The target is a TNase-like domain-containing protein from Nitrospira.

Target sequence: MKLLSTLQVQAVDGDTIRVGGERIRLHGIDTPELSEFEGPAAKRRLEELLRSGSIRIVPHGRDVYNRLVADVFVGEQNVADILRSEGFSKAG

Starting nanobody, numbered sequentially along the chain: QVQLQESGGGLVQPGGSLRLSCAASGSIASFSYLGWYRQPPGKQREWVATITRSGTTVYADSVKGRFAISRDNAKNTVYLQMNDLKPEDTAVYYCNARESGETSWGQGTQVTVSS

This is the structural model for those sequences.
């Protein structure tokens, strides 16, 4: 478990962040890719959330594609839950 | 599949305002993403603004504070209020709706900002 300032974390797209050169996929959500028309909106929303409070990362290891996966919190709220409740998950 | 039709474009002087409308042929209430994109002359189409099913709005940096997206589910219409228009806002504006991997686009409406 790590607490990070917003200046140390960057959104890569709507469900992926970069921390110290490492890419971390948000656990439990799948957002539109940057190459899709909806991708920029999803990324922008993640950027806004990451700037809204203290960031805490809870790692879950790697998935079947060897991607580093984690829960990411701002304040007491899970970012994936916020994005899902706001409609940024892929349908389906 | 929903059909989308934009209206409200035109010629306006810098600093002026326009309100774009996007009428849908069916219900928009369930769509995950409703948005506006634009294609400036000689450039690729770029994202402008999005409103989600939950009502969350997000904007490109170039328009934030000047443009406002909204929706009226009873009228199946999405709006883009554009204020303090600048010459760089000149583009064809497209409405977009997406649900379950299906994407619908309007035909576009021209906005020209010129003195």

All structures and binding effects here come from computation rather than measurement.

## Mutant 1

Would changing the binder's threonine 50 to tryptophan, serine 54 to leucine and tyrosine 59 to serine be expected to raise or lower binding? Lower it, most likely. In the starting design, these CDR2 residues rest against the target's Ala41, graze Glu86 and graze Arg44, respectively. The mutant has no reliable pose. Tryptophan may be too bulky beside Ala41, but its effect is not isolated, and the starting design remains the current lead.

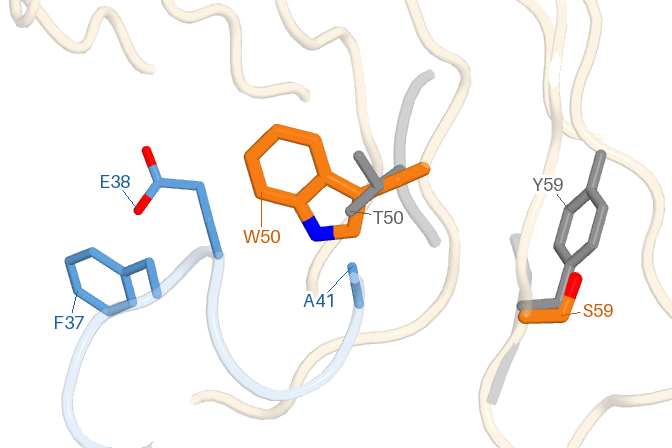
Threonine 50 to tryptophan and tyrosine 59 to serine near target Phe37, Glu38 and Ala41, with old side chains gray, new ones orange and target residues blue. Here and below, any dashes link polar atoms that lie close in one sampled model; some don't hold up in repeat predictions, and the text doesn't count them.

## Mutant 2

Would ordering serine 32 to glutamine give us a better binder? No, the prediction is an equivalent one. Ser32, in CDR1, only brushes the target's Gly87. The longer glutamine lies against Gly87 and hydrogen-bonds to the backbone there and at Ser89. These contacts bring no evident gain, so serine stays.

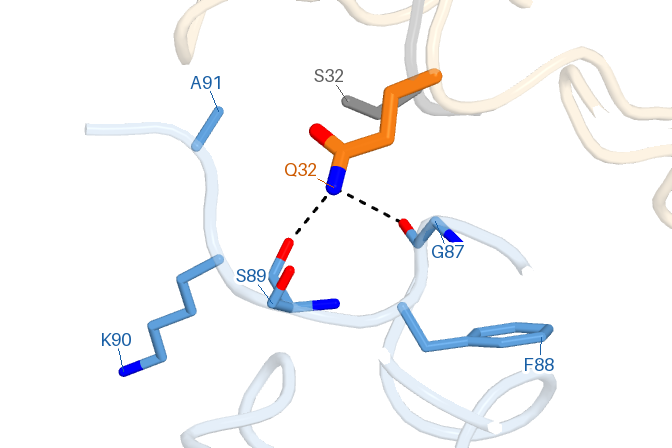
Serine 32 to glutamine, beside target residues Gly87 through Ala91.

## Mutant 3

Is the binder improved by tyrosine 59 to leucine? It appears not; predicted binding is about the same. Tyr59 skims the target's Arg44, while Leu59 hydrogen-bonds to it through the binder's backbone. The aromatic ring seems dispensable, but the current lead stands.

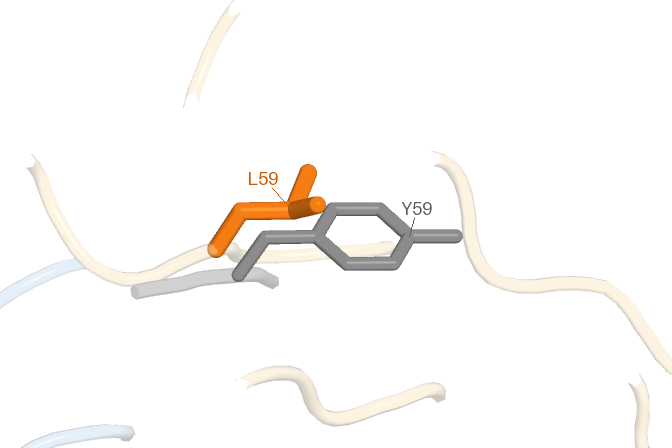
Tyrosine 59 to leucine, with no target residue near enough to draw.

## Mutant 4

Do serine 32 to aspartate, tyrosine 33 to aspartate and glutamate 99 to asparagine leave affinity intact? No, predicted affinity drops sharply. In the current lead, Ser32 grazes the target's Gly87, Tyr33 in CDR1 sits against Glu38 and Phe88, and Glu99 in CDR3 has no stable contact. The mutant cannot be placed with confidence and is dropped. Trading a ring for negative charge near the target's Glu38 is a plausible cause, though the substitutions are not separated.

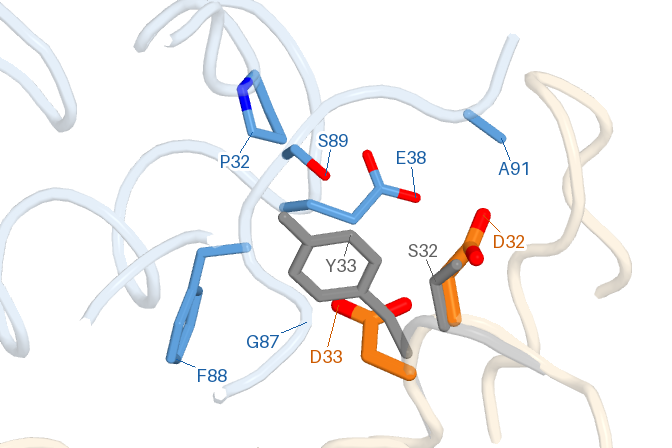
Tyrosine 33 and serine 32 to aspartate, overlaid on the earlier pose near target Glu38, Gly87 and Phe88.

## Mutant 5

If we swap arginine 98 to glycine, does the binder hold on any differently? Yes, it is predicted to hold less well. Arg98, in CDR3, lies along the target's Glu38 and forms a salt bridge with it. Glycine can do neither, which probably explains the uncertain pose. Arginine stays.

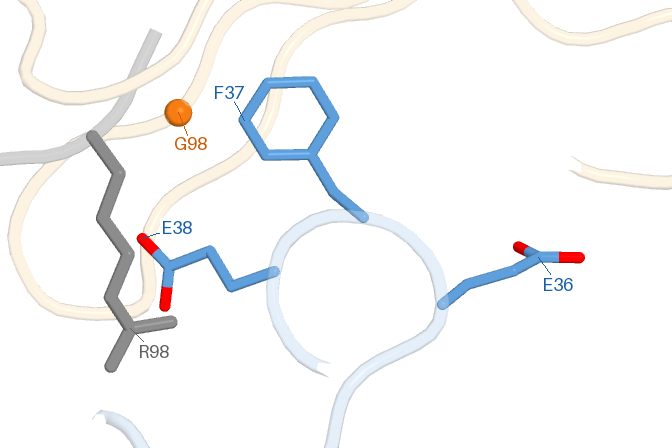
Arginine 98 to glycine, near target Glu36, Phe37 and Glu38.

## Mutant 6

Which is expected to bind more tightly, the threonine 50 to asparagine mutant or the current lead? The lead, by a wide margin. Thr50 fits against the target's Ala41, whereas Asn50 yields no dependable pose. A polar amide probably suits alanine's methyl group poorly, so threonine is retained.

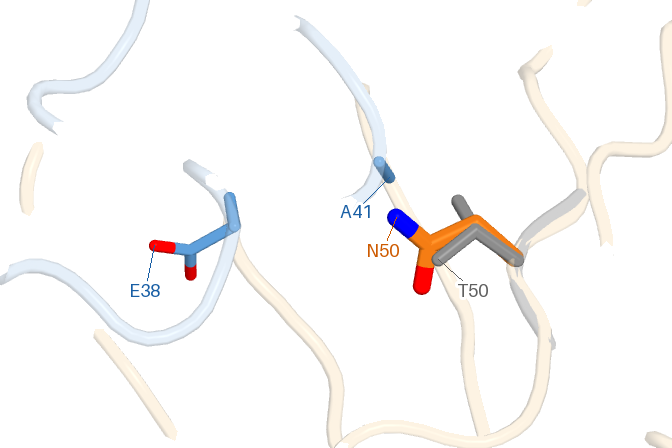
Threonine 50 to asparagine, overlaid on the earlier pose beside target Glu38 and Ala41.

## Mutant 7

Would tyrosine 33 to phenylalanine, threonine 56 to valine and valine 58 to leucine be expected to raise or lower binding? Neither, most likely. Phe33 keeps contact with the target's Phe88 but loses Glu38. In CDR2, Val56 meets the target's Arg45 as threonine does, and Leu58 adds Ala41 to valine's contacts with Arg44 and Arg45. These conservative substitutions seem tolerated together, but none is kept.

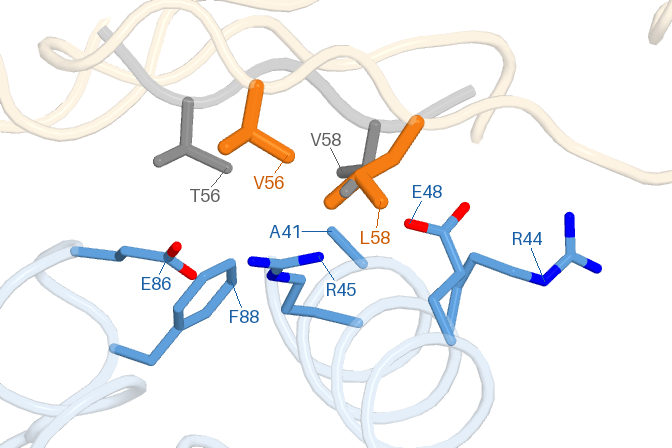
Valine 58 to leucine and threonine 56 to valine, near target Ala41, Arg44, Arg45 and Phe88.

## Mutant 8

Would ordering tyrosine 33 to glycine, serine 54 to arginine and valine 58 to alanine give us a better binder? No, a much worse one is predicted. The mutant finds no settled pose and is discarded. Gly33 removes the ring that meets the target's Glu38 and Phe88, Ala58 offers less surface to Arg44 and Arg45, and Arg54 puts a long chain where serine just reaches Glu86. Any of these could contribute.

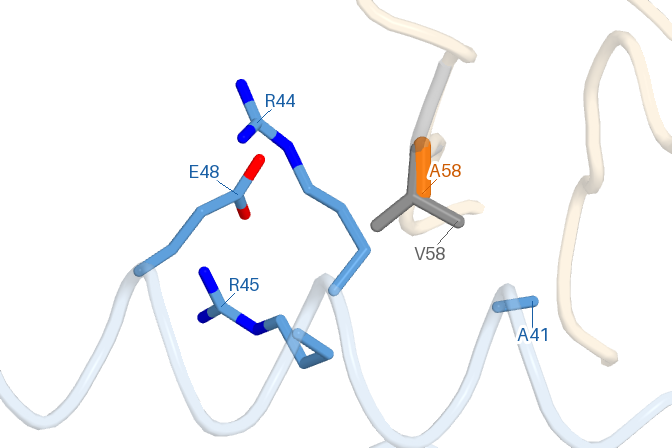
Valine 58 to alanine, overlaid on the earlier pose near target Ala41, Arg44, Arg45 and Glu48.

## Mutant 9

Is the binder improved by threonine 50 to valine? It appears not; predicted binding hardly changes. Threonine's firm contact with the target's Ala41 becomes a light touch on Ala41 and Phe88. Valine shares threonine's compact, branched shape, unlike asparagine or tryptophan, so shape probably matters more than the hydroxyl. Thr50 remains.

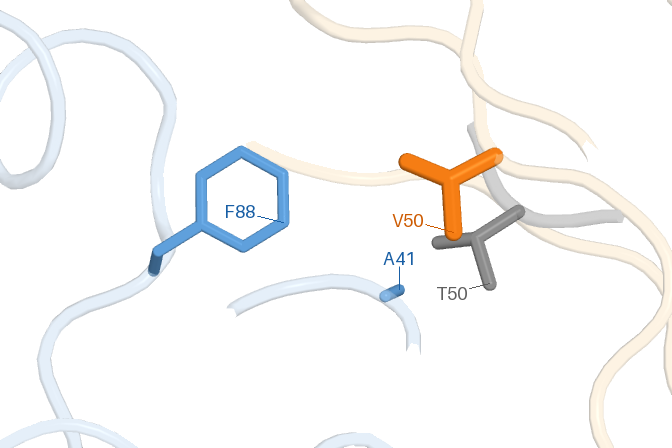
Threonine 50 to valine, beside target Ala41 and Phe88.

## Mutant 10

Does tyrosine 59 to serine, by itself, leave affinity unchanged? No, predicted affinity increases. A glancing contact with the target's Arg44 becomes a hydrogen bond from the binder's backbone. Elsewhere, the binder's Tyr33 bonds to the backbone of target Gly87, Thr52 in CDR2 meets Gly87, and Thr56 meets Phe88. Leu59 makes the same Arg44 bond without benefit, so this wider resettling is the likelier reason. The mutant becomes the current lead.

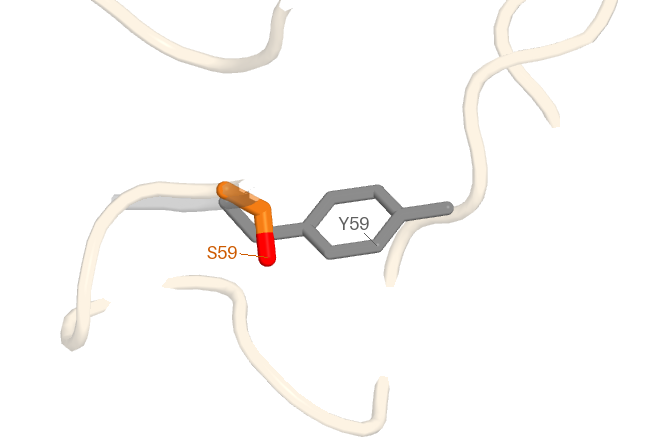
Tyrosine 59 to serine, with no target residue within drawing range.

## Mutant 11

If we swap serine 54 to proline, does the binder hold on any differently? Yes, it is predicted to hold on better. In the current lead, Ser54 touches the target's Glu86 and hydrogen-bonds to its backbone. Proline gives up that bond but nestles against both Glu86 and Gly87, while the binder's Thr56 gains a bond to the Glu86 backbone. The compact ring may also steady CDR2. Pro54 joins Ser59 in the new lead.

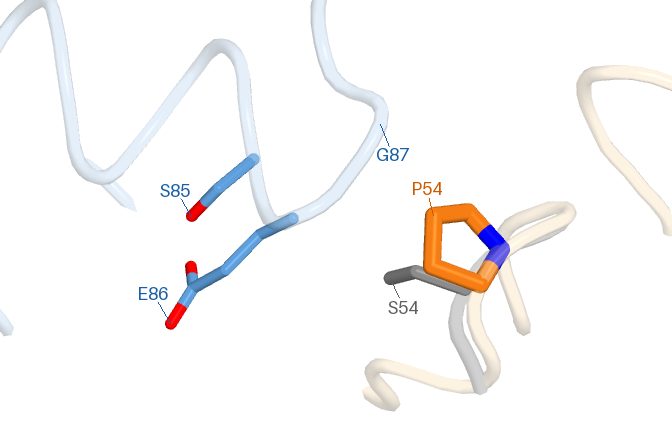
Serine 54 to proline, beside target Ser85, Glu86 and Gly87.

## Mutant 12

Which is expected to bind more tightly, the current lead or a mutant with serine 32 to glutamine, serine 59 to tyrosine and glycine 101 to glutamine? The mutant. Where Ser32 brushes the target's Gly87 and Ala91, Gln32 rests on Ala91 and bonds to the Ser89 backbone. The restored Tyr59 keeps the backbone bond to target Arg44, and position 101, in CDR3, still has no lasting contact.

The binder's Arg98 gains contact with target Ala91 but loses a salt bridge to Glu36, and the binder's Thr103 leaves target Phe37. No single substitution can take the credit, especially as Gln32 alone is neutral in the starting design. All three carry forward with Pro54.

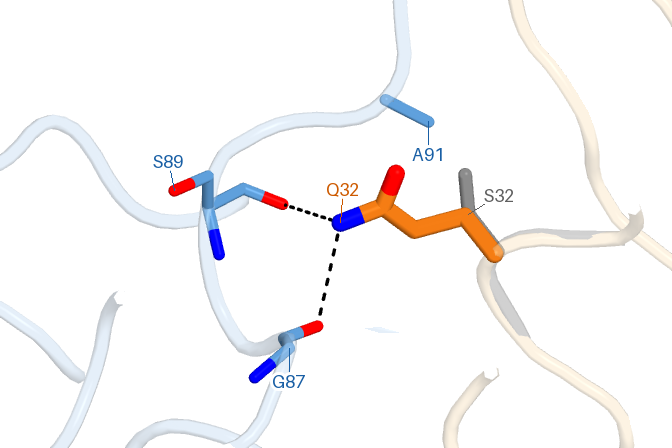
Serine 32 to glutamine, near target Gly87, Ser89 and Ala91.

## Mutant 13

Would tyrosine 33 to leucine be expected to raise or lower binding? Lower it, most likely. Tyr33 now sits among the target's Pro32, Glu38, Phe88 and Ala91, hydrogen-bonding to the backbone of Phe88 and Ser89. Leucine touches Glu38, Gly87 and Phe88 without those bonds. Neighboring contacts shift too, and the binder's Thr52 loses its bond to the target's Glu86 backbone. Hydrophobicity alone seems a poor replacement for a broad ring, so tyrosine stays.

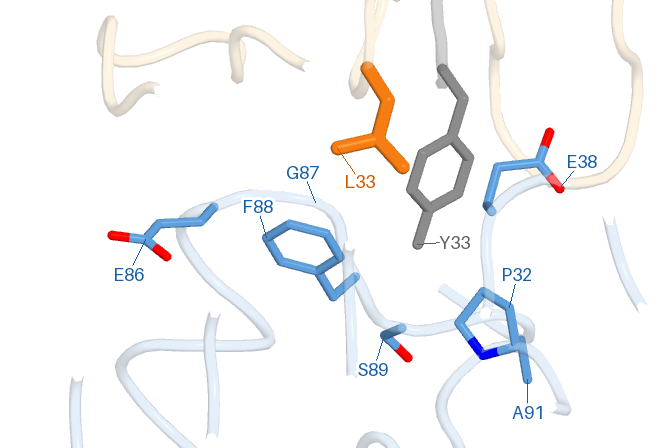
Tyrosine 33 to leucine, among target residues including Pro32, Glu38, Phe88 and Ala91.

## Mutant 14

Would ordering tyrosine 33 to aspartate give us a better binder? No, the prediction is a far worse one. Tyrosine's contacts give way to an unresolved pose. Aspartate is probably too short to fill the space beside the target's Phe88, and its charge may repel Glu38. This supports the suspicion about mutant 4, and Tyr33 is kept.

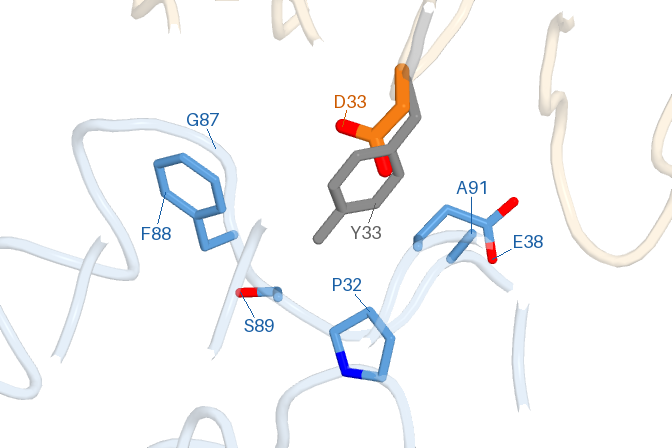
Tyrosine 33 to aspartate, overlaid on the earlier pose near target Pro32, Glu38, Phe88 and Ser89.

## Mutant 15

Is the binder improved by proline 54 to lysine? It appears not; predicted binding worsens greatly. Lysine still contacts the target's Glu86 and Gly87, but forms no salt bridge. The binder's Tyr33 loses its bond to the target's Ser89 backbone, and Arg98 trades Ala91 for a salt bridge with Glu36. These shifts hardly explain so large a drop; losing proline's rigidity may matter. Pro54 stays.

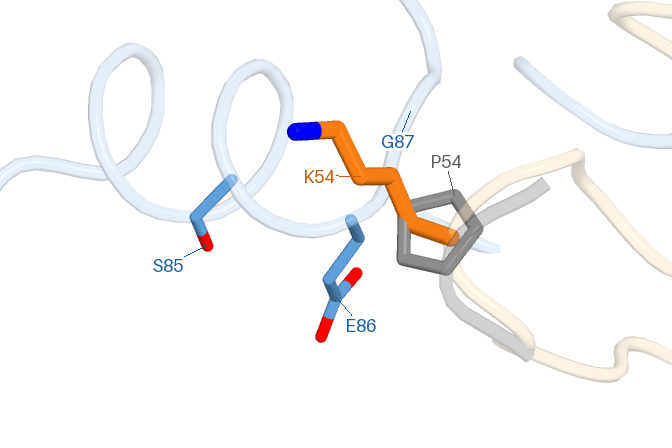
Proline 54 to lysine, beside target Ser85, Glu86 and Gly87.

## Mutant 16

Do valine 58 to leucine, tyrosine 59 to leucine and serine 100 to asparagine leave affinity intact? No, predicted affinity falls steeply. Leu58 keeps the target's Phe88 but exchanges Ala41 and Arg44 for Arg45. Leu59 loses the backbone bond to Arg44, and Asn100, in CDR3, loses serine's faint contact with target Ala91 and Gly92.

The binder's Tyr33 also loses its bonds to the target backbone, and Thr52 leaves Gly87, although Arg98 gains a salt bridge to Glu36. Each leucine is tolerated in an earlier mutant, so the cause may be the combination, the changed lead or Asn100. None is kept.

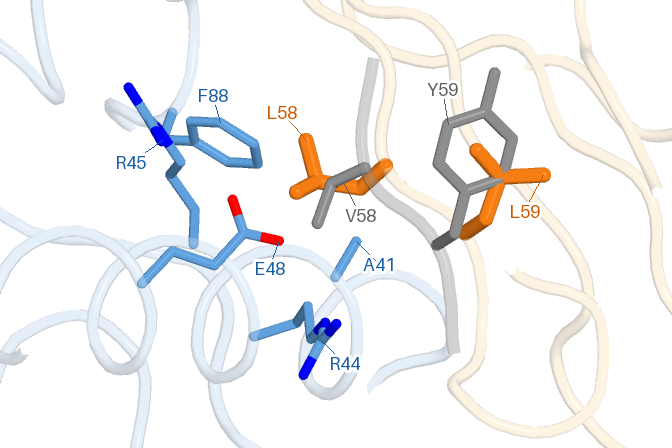
Valine 58 and tyrosine 59 to leucine, near target Ala41, Arg44, Arg45 and Phe88.

## Mutant 17

If we swap threonine 56 to serine, does the binder hold on any differently? Not really; the predicted hold is much the same. Serine preserves the contact and hydrogen bond with the target's Glu86, losing the contact with Phe88. Threonine's methyl group seems to add little, and the current lead stands.

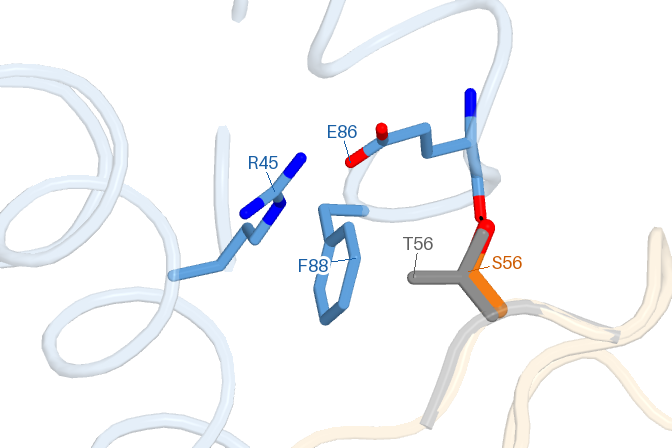
Threonine 56 to serine, near target Arg45, Glu86 and Phe88.

## Mutant 18

Which is expected to bind more tightly, the arginine 98 to lysine mutant or the current lead? Neither; they look equivalent. Lysine keeps the salt bridge to the target's Glu38, adds one to Glu36 and loses contact with Ala91. Given the glycine result, a long, positive side chain is probably what counts. Arg98 stays.

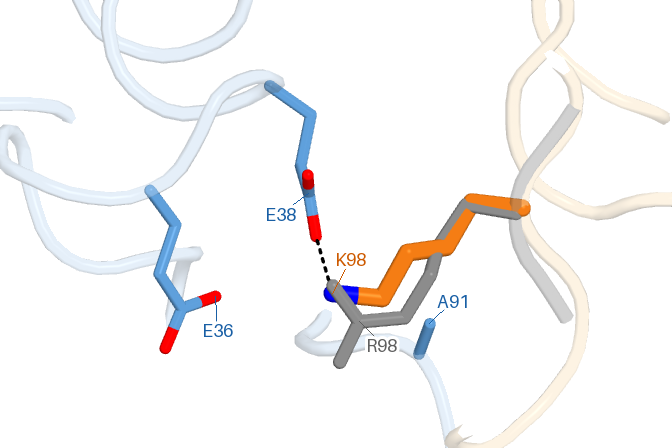
Arginine 98 to lysine, near target Glu36, Glu38 and Ala91.

## What the predictions favor

The best design is mutant 12, predicted to bind far better than the start, with a confidently modelled interface. Its net substitutions are serine 32 to glutamine, serine 54 to proline and glycine 101 to glutamine.

Final sequence: QVQLQESGGGLVQPGGSLRLSCAASGSIASFQYLGWYRQPPGKQREWVATITRPGTTVYADSVKGRFAISRDNAKNTVYLQMNDLKPEDTAVYYCNARESQETSWGQGTQVTVSS

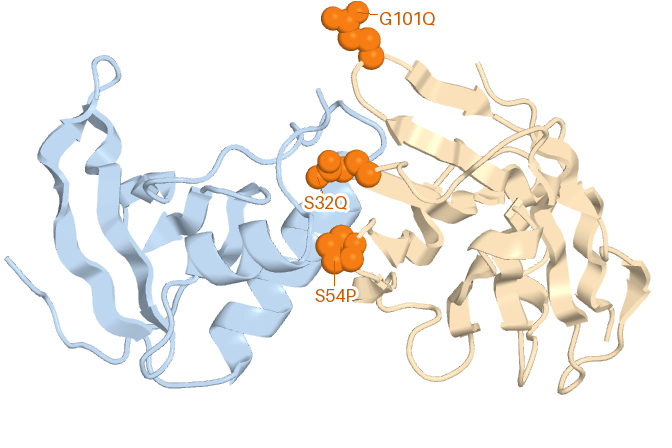
The final complex, with the target pale blue, the binder pale orange and side chains that differ from the start as orange spheres.

The predictions favor a binder that covers the target's Phe37 to Glu48 stretch and follows its backbone from Glu86 to Ala91. In the binder's framework, which no mutant tests, Tyr37 and Trp105 meet target Phe37, and Trp47 covers Pro40, Ala41 and Arg44. The binder's Asp61 and Lys64 form salt bridges with target Arg44 and Glu48, respectively.

In the binder's loops, the predictions favor an aromatic ring at 33 against target Phe88, with tyrosine also bonding to the backbone, and arginine or lysine at 98 facing Glu38. Position 50 suits a small, branched residue beside Ala41. Proline at 54 and threonine or serine at 56 fit against Glu86, with Thr52 bonding alongside and Val58 spanning Ala41, Arg44 and Phe88. Gln32 reaches the target's Ser89, though its own benefit is unproven, and position 59 accepts varied side chains depending on context.

They disfavor leucine or aspartate at 33, asparagine at 50, lysine at 54 and glycine at 98. An added hydrogen bond or salt bridge does not by itself ensure better predicted binding.